A serine at the start of a helix marks this site on the acyl carrier protein from Pseudomonadota. In this family it bears the phosphopantetheine arm that holds growing acyl chains.

Target sequence: MTLVSPDQALATLTEVFREVFDEEGIVLTLETTADDIEEWDSLNQIKLIISCEKAFDIRLKPREINGLQNVGEMVDHLVRHFSGA

Starting minibinder, 71 residues: QNAEFLFKRFEEYAKKGKEAAAKFIIEVILRYLESGGISPKLKKMIGDMLKKYQEEFKDEEIVKFLLRLLQ

Predicted complex (target, then binder):
């Protein structure tokens, strides 16, 4: 069982966002939301989820996708997923 | 009836390109997931839209992902 810390999750998510939005200047915080990134629409949300699943080698369920409102929630979810809780 | 309306709208978006078509399918899926689930009839219709999308645009990755969400 592989553990992922909040800092590791945030670092990996930052690379995912930079790749999906093609913007190396993106810096994520736990408070980052779709309002902070203009191009974060429904299609790019799906691209983010696909890239996130690849980066963490996981599979997200539909209910988990709908519950992700900001980067902090994404980090919390990833940390819980790898903790077995 | 509703199925035919959604498919007709999908075809209109598909004329604009693969991103517009994909966005329409995604918004349909997310809307119904938020409202408590997707009926078997609607699930089949969404699957038909994804099949046509794949045939037209050959976007395997997003199609495979979206099909998984419907299961």
């Amino acid at each position: 069982m592989t553990l992922v810390s909040p800092d590791q999750a945030l670092a990996t998510l930052t690379e995912v966002f930079r790749e999906v939005f093609d913007e190396e200047g993106i810096v994520l915080t736990l408070e980052t939301t779709a309002d902070d990134i203009e191009e974060w629409d429904s299609l790019n949300q799906i691209k983010l989820i696909i890239s996130c699943e690849k980066a963490f080698d996981i599979r997200l369920k539909p209910r988990e996708i709908n519950g992700l409102q900001n980067v902090g929630e994404m980090v919390d979810h990833l940390v819980r997923h790898f903790s077995g809780a | 009836q509703n199925a035919e309306f959604l498919f007709k709208r999908f075809e209109e978006y598909a004329k604009k390109g693969k991103e517009a078509a994909a966005k329409f399918i995604i918004e349909v899926i997310l809307r119904y997931l938020e409202s408590g689930g997707i009926s078997p009839k609607l699930k089949k219709m969404i699957g038909d839209m994804l099949k046509k999308y794949q045939e037209e645009f050959k976007d395997e990755e997003i199609v495979k992902f979206l099909l998984r969400l419907l299961q």

All structures here are computed, and whether an edit strengthens, weakens or preserves binding is likewise calculated, not measured.

Binder helix 2 lies across the target's D41, S42, L43 and I46 and reaches P62. Binder helix 4 covers the target's I46, I49 and I50 and forms salt bridges with E53 and K54. Each mutant is built on, and compared with, the best design so far, called the reference.

Carrying E19->F, the binder is predicted to bind far worse than the reference. Binder E19, on helix 2, rests against target L43, and with phenylalanine there no reliable pose emerges. The position may need a charged or smaller side chain despite its hydrophobic neighbor.

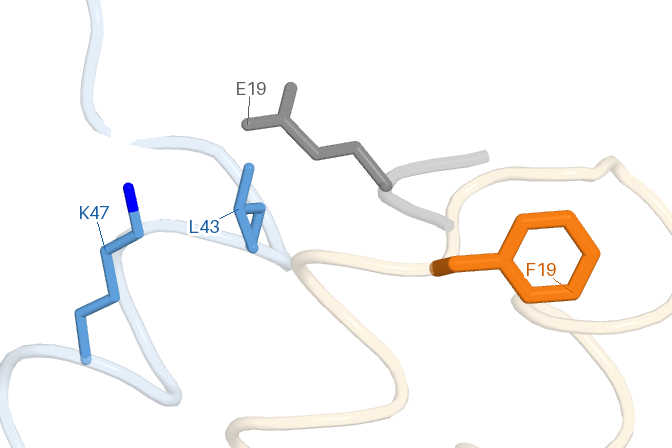
E19->F beside target L43 and K47, with the old side chain gray, the new one orange and target residues blue. Only one of the repeated predictions is pictured each time, with dashes for its possible hydrogen bonds; only those that persist from model to model count as bonds in the text.

Upon E19->W/F65->H, the complex is expected to form far less readily. Binder F65 normally covers target I46, I49, I50 and E53, and the mutant cannot be placed with confidence. Bulk at 19 or a polar ring against the isoleucines could be responsible.

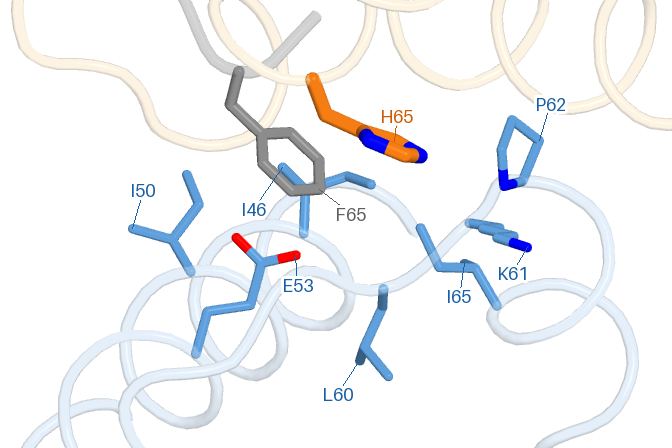
F65->H laid onto the reference pose, near target I46, I50, E53 and P62.

L69->M leaves the binder's modelled hold on the target about as it was, and the reference stays. Leucine touches target P62 and I65, while methionine keeps only P62, and binder R68 loses its hydrogen bond to the backbone of target L60. These losses seem tolerable here.

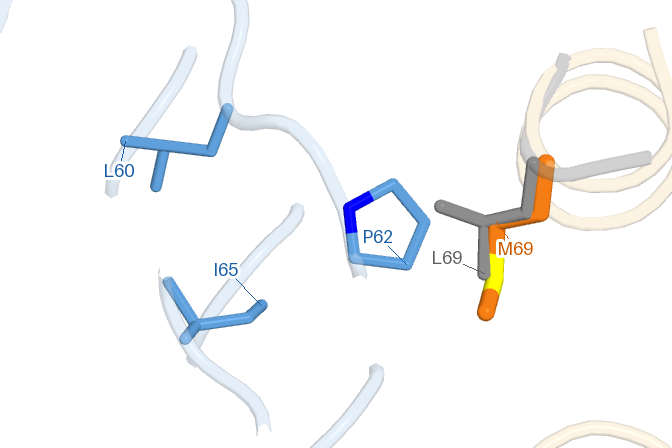
L69->M with target L60, P62 and I65.

Where K16->E is made, predicted affinity falls sharply. Binder K16, on helix 1, has no lasting contact with the target, yet the charge reversal leaves the binding mode uncertain. The contacts do not explain this result.

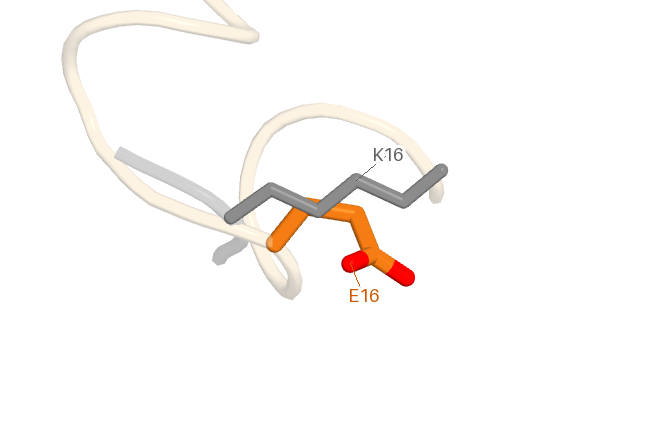
K16->E laid onto the reference pose, with no target residue near enough to draw.

Carrying K23->R/E61->S, the binder is computed to bind worse. In the reference, binder K23 pairs with target D41, and binder E61 pairs with target K54 while touching I50. The mutant has no dependable pose. Serine cannot form a salt bridge and arginine may fit differently, but their effects are not separated.

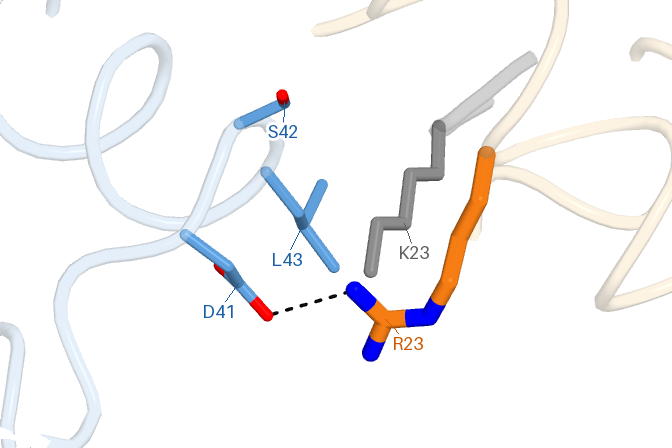
K23->R with target D41, S42 and L43.

Upon L33->N, the complex is predicted to form less readily. Asparagine still meets target P62, and binder L30 and E34 gain contacts, but binder E19, E61 and I62 lose touch with target L43, I50 and I46, respectively. The polar replacement seems to shift the binder on the hydrophobic patch.

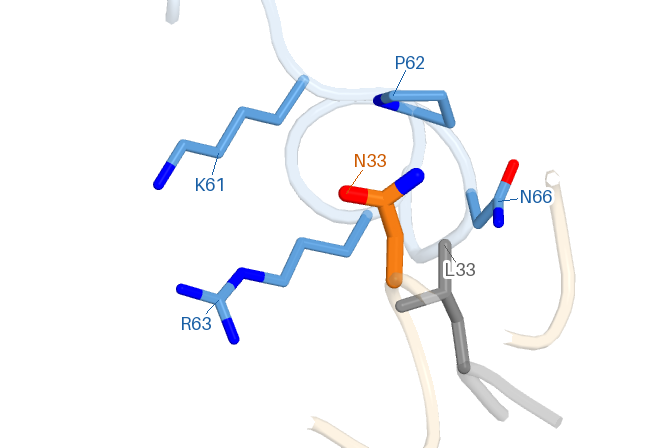
L33->N with target K61, P62, R63 and N66.

E27->D leaves the predicted hold tighter, and this mutant becomes the reference. Both acids hydrogen-bond from helix 2 to target S42. Aspartate is a methylene shorter, so it may make the same bond while giving up less flexibility.

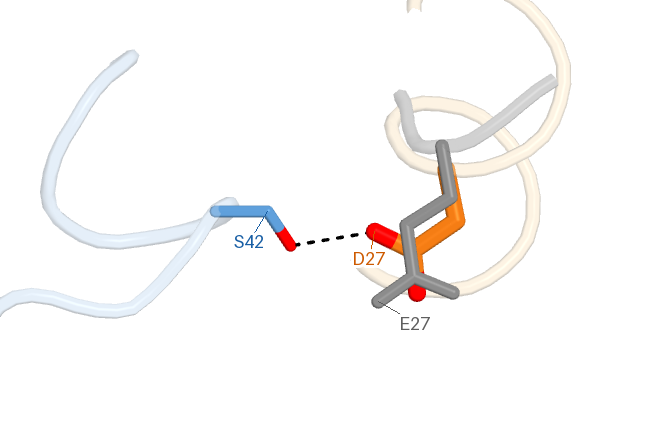
E27->D with target S42.

Where I62->V/F65->W is made, computed affinity drops steeply. Valine trades target I50 for L43, while tryptophan trades target I65 for P62 and hydrogen-bonds to E53. Binder E19 and E61 come away from target L43 and I50, and binder R68 loses its bond to the target L60 backbone. The reshaped helix 4 surface may unseat the surrounding contacts.

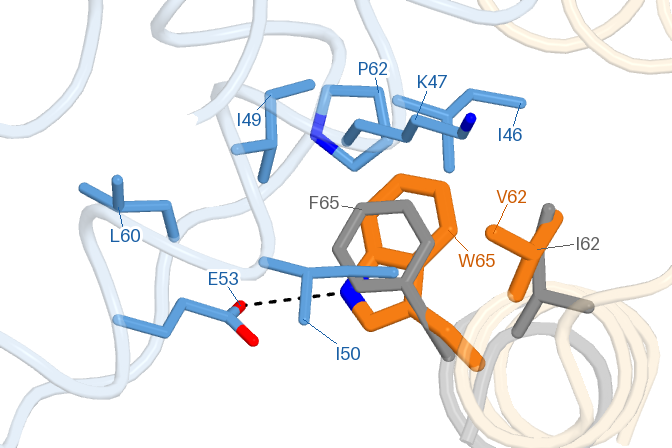
I62->V/F65->W among target I46, I49, I50, E53 and P62.

Carrying E61->T/R68->T, the binder is expected to bind far worse, and no convincing pose is found. In the reference, binder E61 and R68 form salt bridges with target K54 and E53, and R68 also reaches target R59 and L60. Short, neutral threonines probably cannot replace this network, though which loss matters more is unknown.

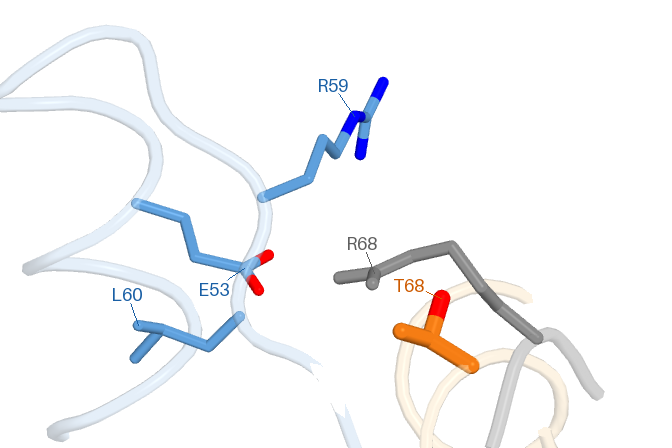
R68->T laid onto the reference pose, with target E53, R59 and L60.

Upon F65->V, the modelled complex forms far less readily. The reference's phenylalanine spans target I46, I49, I50, E53 and I65, and with valine the binder finds no clear placement. In this background, the smaller side chain may cover too little of the patch.

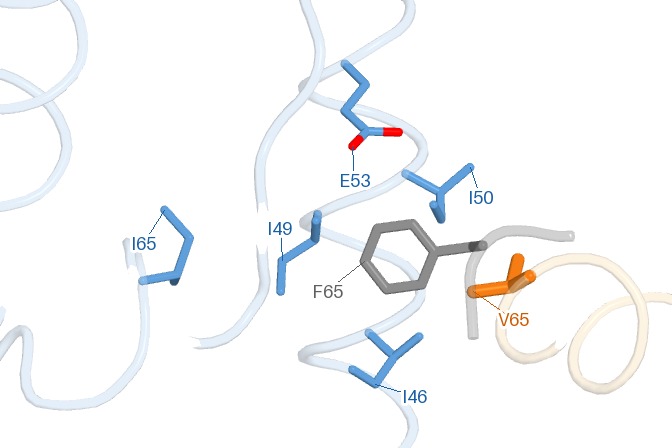
F65->V with target I46, I49, I50, E53 and I65.

K64->D/F65->V leaves the computed hold tighter, and both edits pass into the reference. Binder V65 sits against target I46, I49, I50 and P62. Binder E19 gains a salt bridge to target K47, binder L66 takes over from I62 on target I46, and binder L33 moves from target P62 to R63. Since valine alone fares badly, K64->D makes the difference, although neither residue at 64 makes a steady contact in this comparison. An acid may better suit the nearby positive charge of target R59.

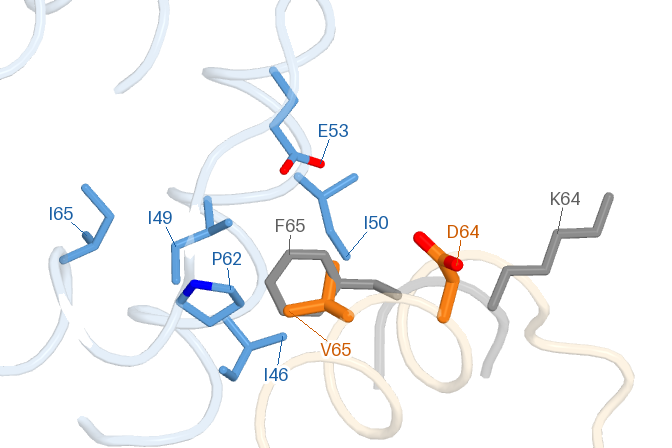
K64->D/F65->V with target I46, I49, I50, E53 and P62.

Where D27->W/L66->F is made, predicted affinity plunges, and the pose becomes uncertain. The edits replace the binder's acid at target S42 and its leucine on target I46. Either aromatic ring could crowd the interface, and losing the acid's hydrogen bond may add to the cost.

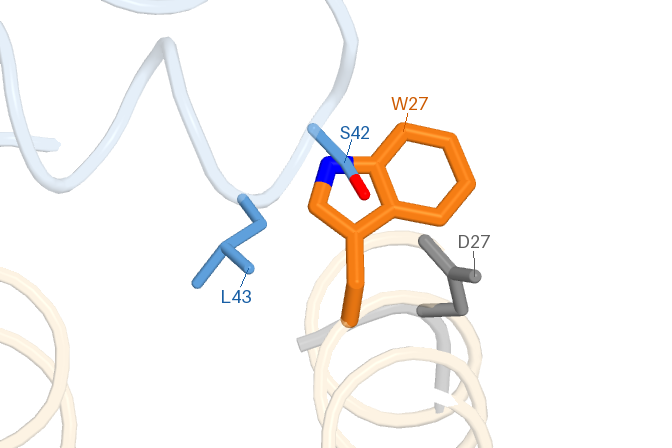
D27->W laid onto the reference pose, with target S42 and L43.

Carrying E19->D/Q54->L, the binder is predicted to bind better, and it becomes the reference. Binder D19 keeps the contact with target L43 and the salt bridge to K47, while binder position 54, on helix 3, stays off the interface. A shorter acid or a steadier fold might help, but the contacts do not say which.

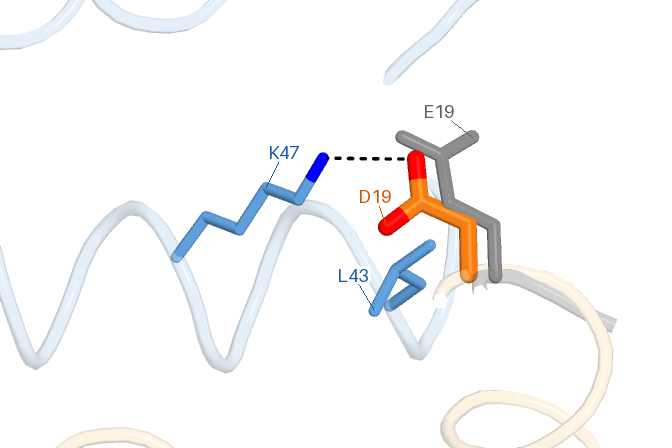
E19->D with target L43 and K47.

Upon I26->A/L30->F, the complex is expected to form less readily. Binder I26 covers target S42, L43 and I46, whereas alanine reaches only S42. Binder L30 merely grazes the target, and phenylalanine settles against S42, Q45, I46 and N66. That added surface apparently fails to offset the losses, which include binder I62 leaving target I50.

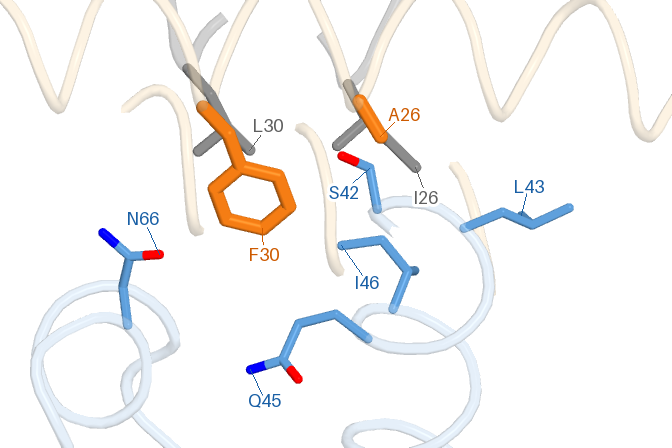
I26->A/L30->F with target S42, L43, Q45, I46 and N66.

I26->A/L69->M leaves the modelled hold looser. Alanine only brushes target S42 and I46, and binder I62 again leaves target I50. Methionine keeps target P62 and a backbone hydrogen bond to R63, but no longer lies against that arginine. As L69->M is neutral in the starting design, lost bulk at 26 is the likelier cause, though the backgrounds differ.

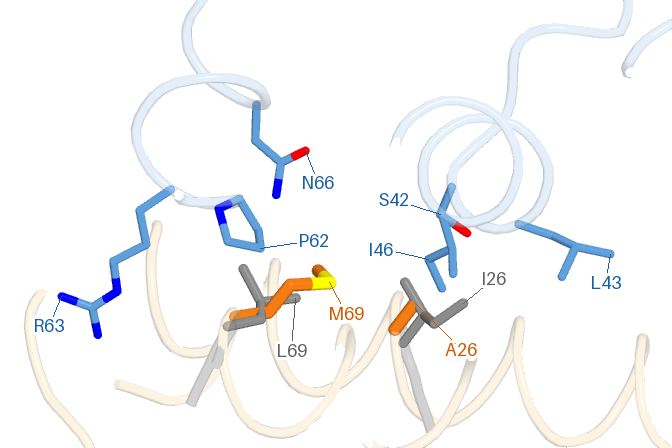
I26->A/L69->M with target S42, L43, I46, P62 and R63.

Where F7->M/L69->F is made, computed affinity falls a long way. Binder position 7, on helix 1, has no regular target contact before or after. Binder F69 retains target P62 but gives up R63, and binder K23, V65 and R68 stop leaning on target L43, P62 and R59, respectively. The ring may fit poorly, or the helix 1 edit may disturb the fold.

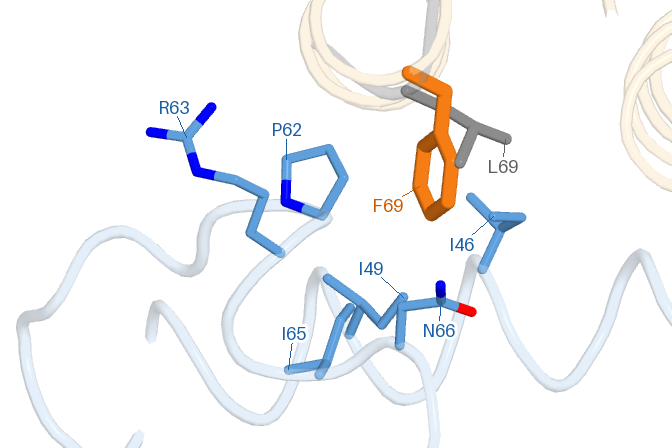
L69->F with target I46, P62, R63 and I65.

Carrying D27->E/R68->P, the binder is predicted to bind far worse, with no trustworthy pose. The less favored acid returns opposite target S42, and the arginine that engages target E53, R59, L60 and P62 is gone. Proline probably also distorts helix 4.

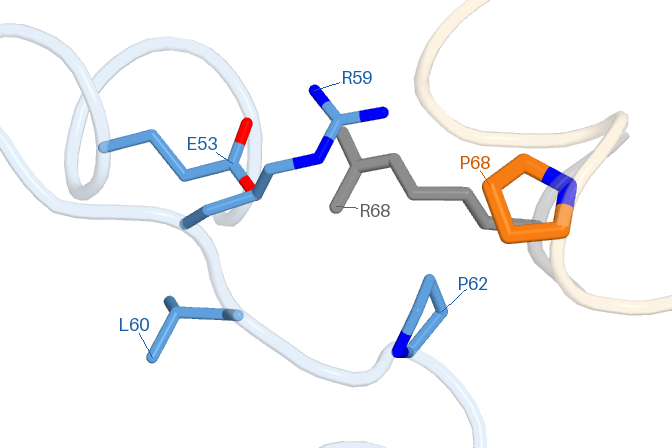
R68->P laid onto the reference pose, with target E53, R59, L60 and P62.

The best design overall carries E19->D/E27->D/Q54->L/K64->D/F65->V and is predicted to bind far better than the start. In its confidently modelled interface, binder D64 forms a salt bridge with target R59, and binder L69, L70 and Q71 make backbone hydrogen bonds to target R63.

Final sequence: QNAEFLFKRFEEYAKKGKDAAAKFIIDVILRYLESGGISPKLKKMIGDMLKKYLEEFKDEEIVDVLLRLLQ

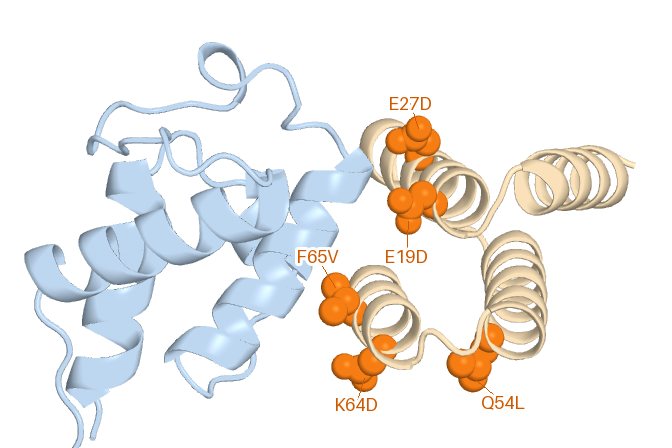
The whole final complex, with the target pale blue, the binder pale orange and side chains that differ from the start as orange spheres.

Against this target, the predictions favor an aliphatic center ringed by matched charges. Binder I26, I62, V65, L66 and L69 cover the target's L43, I46, I49, I50 and P62, with valine at 65 favored only alongside aspartate at 64. Around them, binder position 27 prefers a short acid for target S42, and acids at binder 19, 61 and 64 face target K47, K54 and R59. Binder R68 supplies the charge and reach for target E53 and the L60 backbone.

The predictions disfavor an aromatic ring at binder 19, asparagine at 33 and charge reversal at 16. On the weaker evidence of paired edits, they also argue against shrinking binder I26, replacing E61 or R68, putting histidine or tryptophan at 65, and adding rings at 27, 66 or 69.